# Side-chain replacements in a minibinder against Ferrimonas Skp

The target is the periplasmic chaperone Skp from Ferrimonas, and the binder is a 68-residue, three-helix minibinder.

Target sequence: MKKVIATAALMLATLAPAAHAEQKIAVIDMGAVIAQHPEREAVAQKMEQDFAERIAAVRSLQEELQELAQKMQKDAALMSDAQKTEMERKGQSLQADLQLKGQALEEDMQKRQNDEQRKILMQVQGAIQTVAEQGGYDIVLEARSVVFADEQHNISAKVLEAVTKGN

Starting design: SSDSSFRPLMRRLRALLQADSALFQALFNNDGISAKELLKLVDELRKEFDEFWPGFFDAFFDDPYDDD

Computed backbone of the complex, before any changes:
Amino acid sequence: MKKVIATAALMLATLAPAAHAEQKIAVIDMGAVIAQHPEREAVAQKMEQDFAERIAAVRSLQEELQELAQKMQKDAALMSDAQKTEMERKGQSLQADLQLKGQALEEDMQKRQNDEQRKILMQVQGAIQTVAEQGGYDIVLEARSVVFADEQHNISAKVLEAVTKGN
Amino acid sequence: SSDSSFRPLMRRLRALLQADSALFQALFNNDGISAKELLKLVDELRKEFDEFWPGFFDAFFDDPYDDD
């Protein structure tokens, strides 16, 4: 009886101090950091500038095809077979060009957005590491995975500041 | 709609290209009923695209925690 009690007390005494003294935990709201990224608006403006002419060209082709389709729909009963064949050939050419340019535009804009988002995420990850090292944090948790954290442990603002200066 | 995020705009562009393709197919196949309905759809999708495109890149990133 006494021998077992003494062993249990020793085991409890050796575990408790080490577990509490050696870990410092931070939390971060990754969504807020990404949404408030200082380069967000500049990247958006650059993408708009880079794609503006291609967007206008796709819209122009679509307007031409829509006008052709309306004319064919309106005048179908009055068209000769030769007129129908010519309008169909023109429509096929416009449709092919529209689909080619429209699909390329969609793909290029999506790729560009993915590339810019990846660069932003890499910058944020680097800033998290810097802030964690400077603050002595051993673990950084996503705020949405945590039921409660004191705001003093929230490093989102510090990470945003580090991203701004590291640019 | 005030949603100017990148993903909804790309979805609208894709829908517009698909509707244009379907319209041309209906016209080529002499399906006047489908062509009439598709002309109306294309016009609506174009107006929606024109509404969103001027602010298109203001909301560059998808926030995974944003339900808008």

The binder's first helix lies along target residues L98 to Q113, with binder R14 salt-bridged to target E106. Its second helix follows target I55 to Q73. Its third helix and tail bring F57, F60 and F61 against target R40 to E48 and Q113 to I120. All structures and outcomes here are computed by structure prediction, and none is measured.

## L to D at position 16, F to Y at positions 57 and 61

Binder L16 has no steady contact, F57 rests on target A44, M47 and E48, and F61 on target R40, Q117 and I120. This mutant should bind far less avidly than the starting design. No reliable pose emerges. Burying new hydroxyls may be costly, but the replacements cannot be separated.

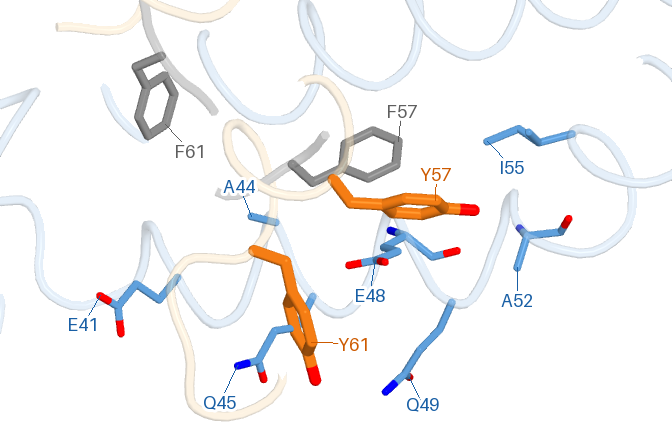
Replacements F to Y at 57 and 61, overlaid on the earlier pose near target A44, E48 and I55, with old side chains gray, new ones orange and target residues blue. In every panel, a dashed line is a polar contact in that particular model; the text follows the consensus of the predictions, so the two can differ.

## D to E at positions 20 and 62

Binder D20 only grazes the target around Q62 and L98, and binder D62 has no lasting partner. The pair seems to leave predicted affinity where it was. E20 hydrogen-bonds to target Q62 and reaches L98, without evident benefit, while E62 stays free. The starting design is kept.

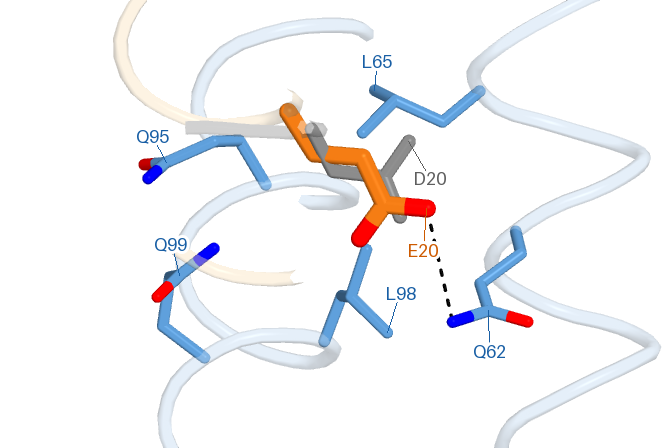
D to E at 20, near target Q62, L65 and L98.

## L to V at position 16, L to M at position 27

Binder L16 lacks a steady partner, and L27 lies against target A69. With these replacements, the modelled association deteriorates. The mutant has no dependable pose, so contacts cannot explain the loss.

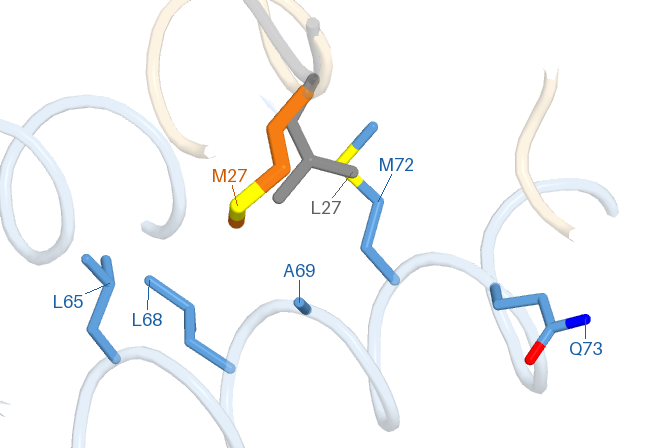
L to M at 27, near target A69, M72 and Q73.

## L to A at position 13, R to S at position 14, F to Y at position 57

Binder L13 and R14 both touch target E106, and F57 covers target A44, M47 and E48. The predicted outcome, against the best design so far, is a large loss. Again the pose is unresolved. Y57 is shared with the first mutant, which casts suspicion on it without isolating it.

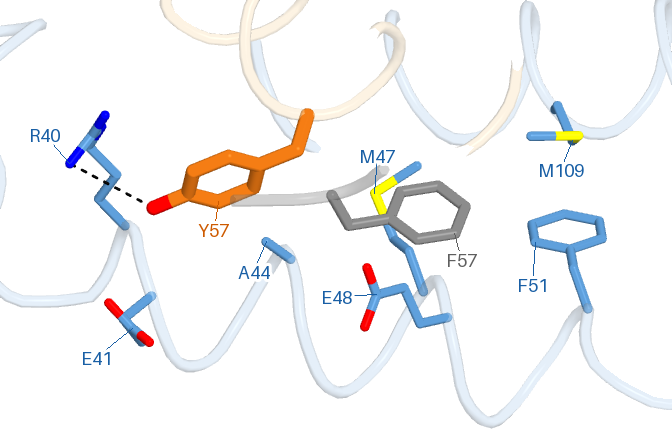
F to Y at 57, near target A44, M47 and E48.

## D to S at position 20, L to V at position 27, F to V at position 60

Binder D20 skims target Q62, L27 touches target A69, and F60 meets target M47 and Q113. This mutant yields a gain in predicted affinity and becomes the best design so far.

S20 hydrogen-bonds to target Q62, V27 fits against target A69, M72 and Q73, and V60 keeps target Q113. Smaller side chains may let the helices seat better, though no single replacement can take the credit.

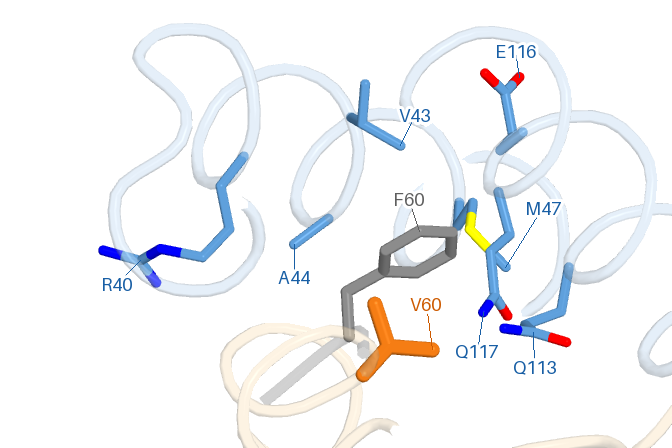
F to V at 60, near target M47 and Q113.

## F to H at position 6, L to A at position 13, L to H at position 39

Binder F6 now lies on target M47 and Q113, L13 brushes target V58 and L105, and L39 touches target Q70. The mutant should bind less avidly than the best design so far. The pose shifts, and although A13 meets target E106, neither histidine finds a partner. Lost nonpolar packing is a plausible cause.

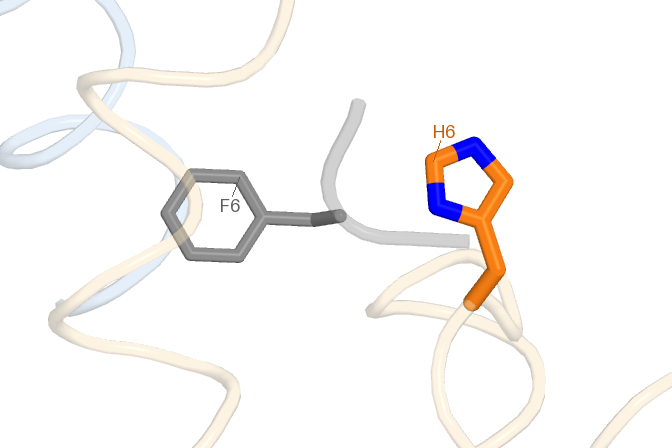
F to H at 6, with the old binder overlaid on the new pose and no target residue near enough to draw.

## R to E at position 14, F to M at position 24

Binder R14 pairs with target E106, and F24 sits on target L65, E88, G91 and Q92. Predicted affinity appears unchanged, and the mutant is not carried forward. E14 faces the like charge of target E106, while M24 touches target L65 and A69. The salt bridge may be dispensable, or new packing by binder L17 and F28 may offset its loss.

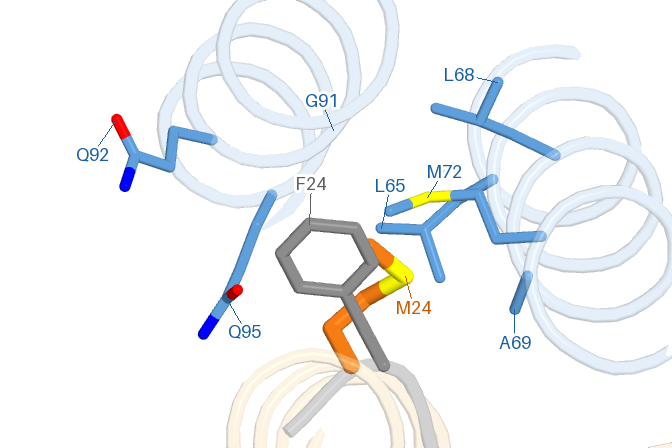
F to M at 24, near target L65 and A69.

## F to N at position 6, F to W at position 24, G to N at position 32

Binder F6 contacts target M47 and Q113, F24 spans target L65 to Q92, and G32 is just within reach of target Q73. The modelled association weakens. Neither asparagine engages, W24 moves onto target L65, A69 and Q95, and binder S20 loses its hydrogen bond. Either the polar residue at 6 or the bulk at 24 could be responsible.

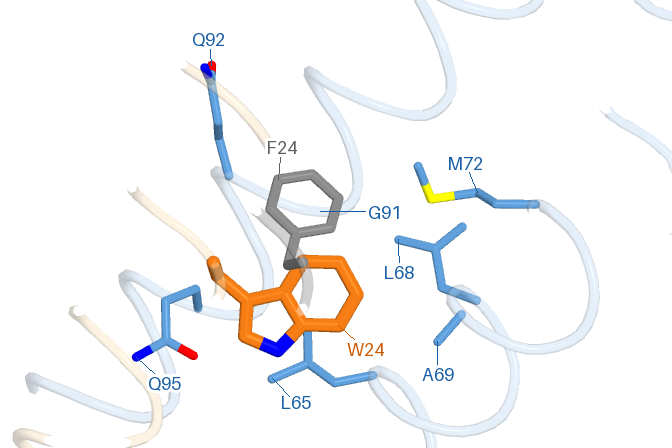
F to W at 24, near target L65, A69 and Q95.

## R to L at position 14, F to Y at position 61

Binder R14 bridges to target E106, and F61 nestles among target R40, V43, E116, Q117 and I120. The computed result is a large loss relative to the best design so far. L14 still touches target E106, but Y61 retains only target R40. Since an earlier mutant tolerated losing the salt bridge, the likelier cause is a hydroxyl that this partly nonpolar pocket cannot accommodate.

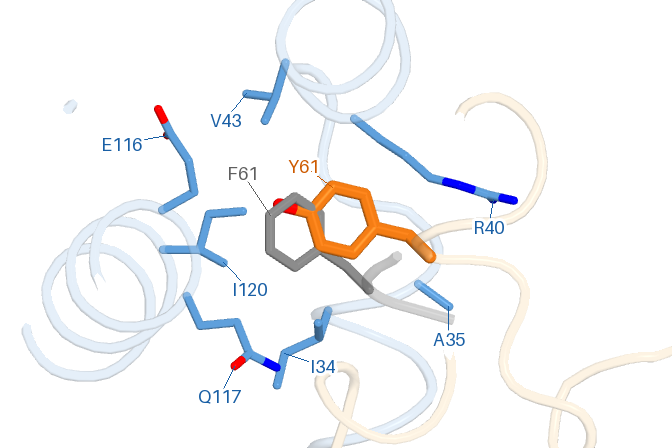
F to Y at 61, near target R40, V43 and I120.

## F to Y at position 49, F to Q at position 61

Binder F49 lies on target I55 and R59, and F61 fills the pocket between target R40 and I120. Predicted affinity falls steeply, and no trustworthy pose remains. This fits a need for a nonpolar ring at 61, although Y49 may contribute.

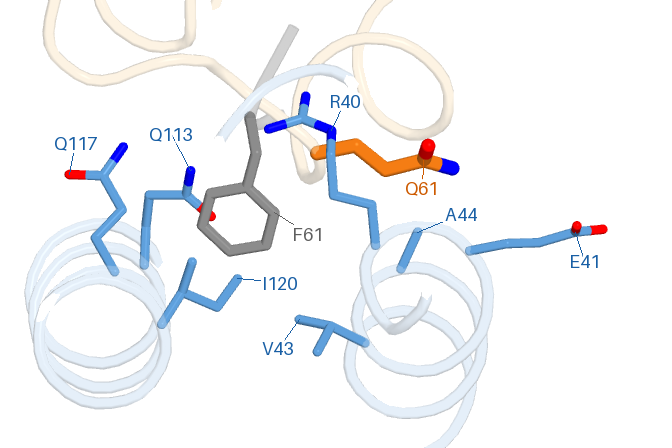
F to Q at 61, near target R40, V43 and I120.

## M to A at position 10, R to H at position 46

Binder M10 leans on target E106 and M109, while R46 only skirts target R59, Q62 and Q66. This mutant should bind far less avidly than the best design so far. A10 falls short of target M109. H46 hydrogen-bonds to target R59, but binder V42 and F49 give up contacts. Lost packing probably outweighs the new bond.

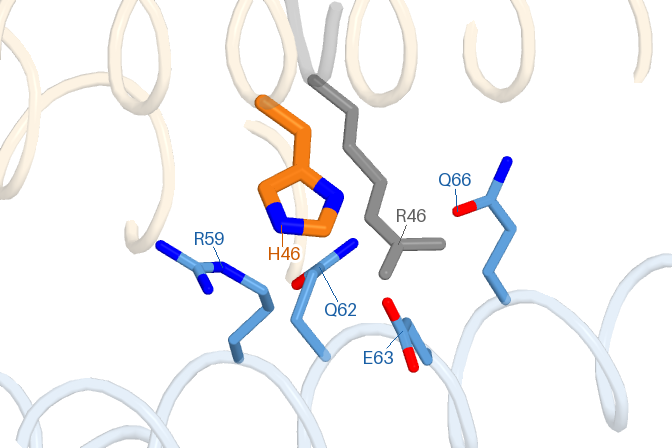
R to H at 46, near target R59 and E63.

## S to F at position 2, F to L at position 6, V to H at position 42

Binder S2 is free, F6 touches target M47 and Q113, and V42 touches target Q66. Together, the replacements leave predicted affinity much lower. F2 reaches target Q117 and L121, L6 keeps only target Q113, and H42 hydrogen-bonds to target Q66 as binder D43 lets go of it. These exchanges do not readily explain so large a drop.

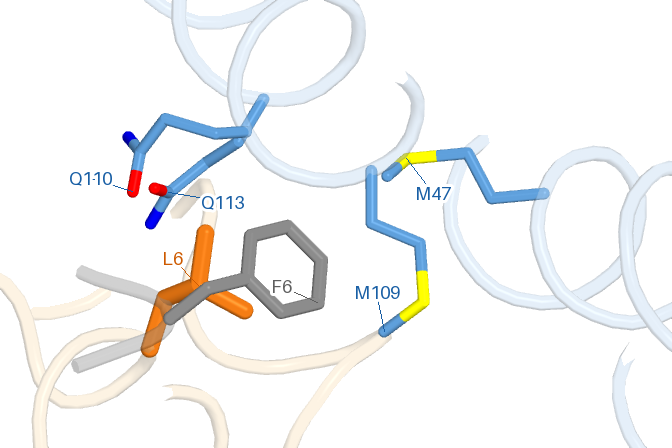
F to L at 6, near target M47 and Q113.

## S to D at position 4, D to W at position 62, P to N at position 64

Binder S4 and D62 have no steady partners, and P64 touches target I34. The modelled association holds, and the best design so far stays. D4 remains free, W62 covers target I34, A35 and R40, and N64 hydrogen-bonds to target Q117. Extra tail contacts evidently need not bring a predicted gain.

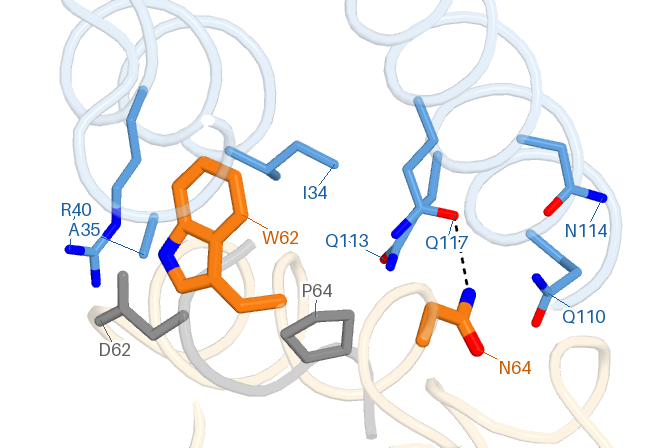
D to W at 62 and P to N at 64, near target I34, R40 and Q117.

## F to Y at position 28, F to W at position 49, D to Q at position 62

Binder F28 meets target E88, F49 meets target I55 and R59, and D62 is unengaged. The predicted outcome is a loss. Y28 hydrogen-bonds to target E88 and binder Q62 stays free, but W49 moves to target Q62, the pose shifts, and binder S20 loses its hydrogen bond. The larger ring may pry the helices out of place.

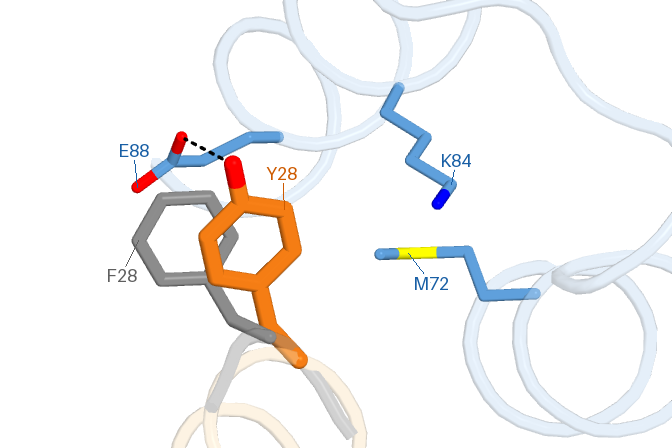
F to Y at 28, near target M72, K84 and E88.

## L to I at position 17, S to T at position 20

Binder L17 touches target V58 and L98, and S20 hydrogen-bonds to target Q62. Predicted affinity rises, making this mutant the best design so far.

I17 keeps the same partners. T20 preserves the hydrogen bond and adds packing against target Q62, L65 and Q66. Its extra methyl plausibly fills a small gap, though I17 may also help.

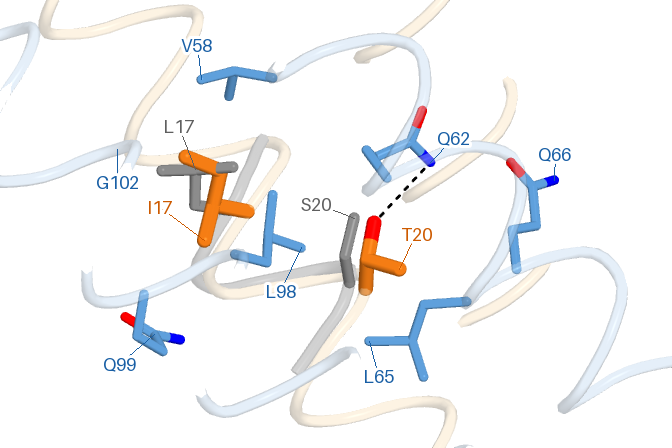
L to I at 17 and S to T at 20, near target V58, Q62, L65 and L98.

## N to D at position 29, R to N at position 46, P to E at position 64

Binder N29 is free, R46 lies against target R59 despite their like charges, and P64 touches target I34. The mutant should bind less avidly than the best design so far. D29 stays free, N46 hydrogen-bonds to target Q62 and Q66, and E64 hardly reaches target Q117. Binder F49 loses target I55, so arginine's long chain may help maintain the local packing.

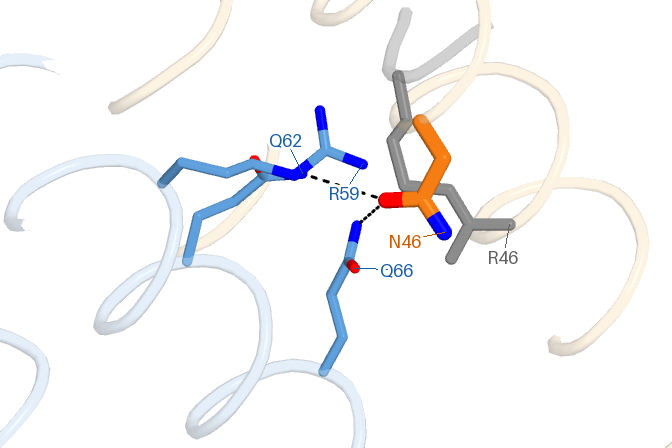
R to N at 46, near target R59, Q62 and Q66.

## D to E at position 31, F to I at position 56, P to E at position 64

Binder D31 and F56 now have no steady contacts, and P64 rests on target I34. Predicted affinity comes out higher, and these replacements are kept.

E31 and I56 remain off the interface, while E64 forms a salt bridge with target R144. Binder I17 and F57 also extend their packing. The bridge may help, but E64 did not form it in the previous mutant, so context appears to matter.

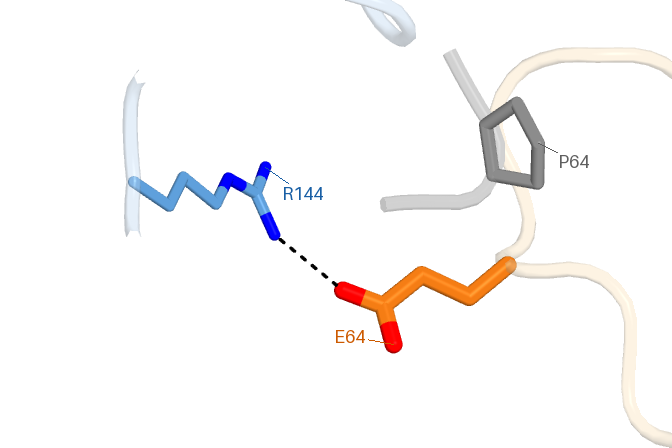
P to E at 64, near target R144, with the old binder overlaid on the new pose.

## What the predictions favor against Skp

This last mutant is the best overall, with a confidently modelled interface and far better predicted binding than the start. It carries I17, T20, V27, E31, I56, V60 and E64.

Final design: SSDSSFRPLMRRLRALIQATSALFQAVFNNEGISAKELLKLVDELRKEFDEFWPGIFDAVFDDEYDDD

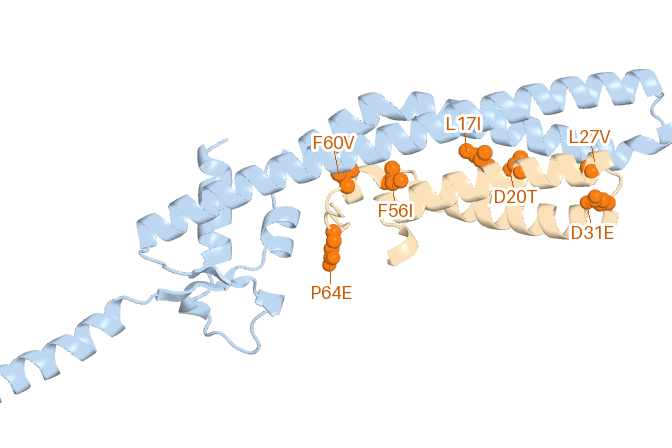
The final complex, with the target pale blue, the binder pale orange and changed side chains as orange spheres.

The predictions favor nonpolar side chains along Skp's helices. Binder F61 occupies the pocket of target R40, V43 and I120, and F57 covers target A44 to I55. Binder F6 and M10 lie on target M109, and F49 on target I55 and R59. Compact, branched residues suit binder positions 17, 27 and 60, and threonine at 20 offers both a hydrogen bond to target Q62 and close packing.

Charge appears more negotiable. Binder E64 can pair with target R144, the bridge to target E106 may be optional, and R46 is tolerated beside target R59.

The models disfavor polar replacements at binder positions 6, 57 and 61, tryptophan at 24 or 49, and shorter side chains at 10 or 46, though each was tried only alongside other changes. Above all, they argue against trading established packing for a new hydrogen bond.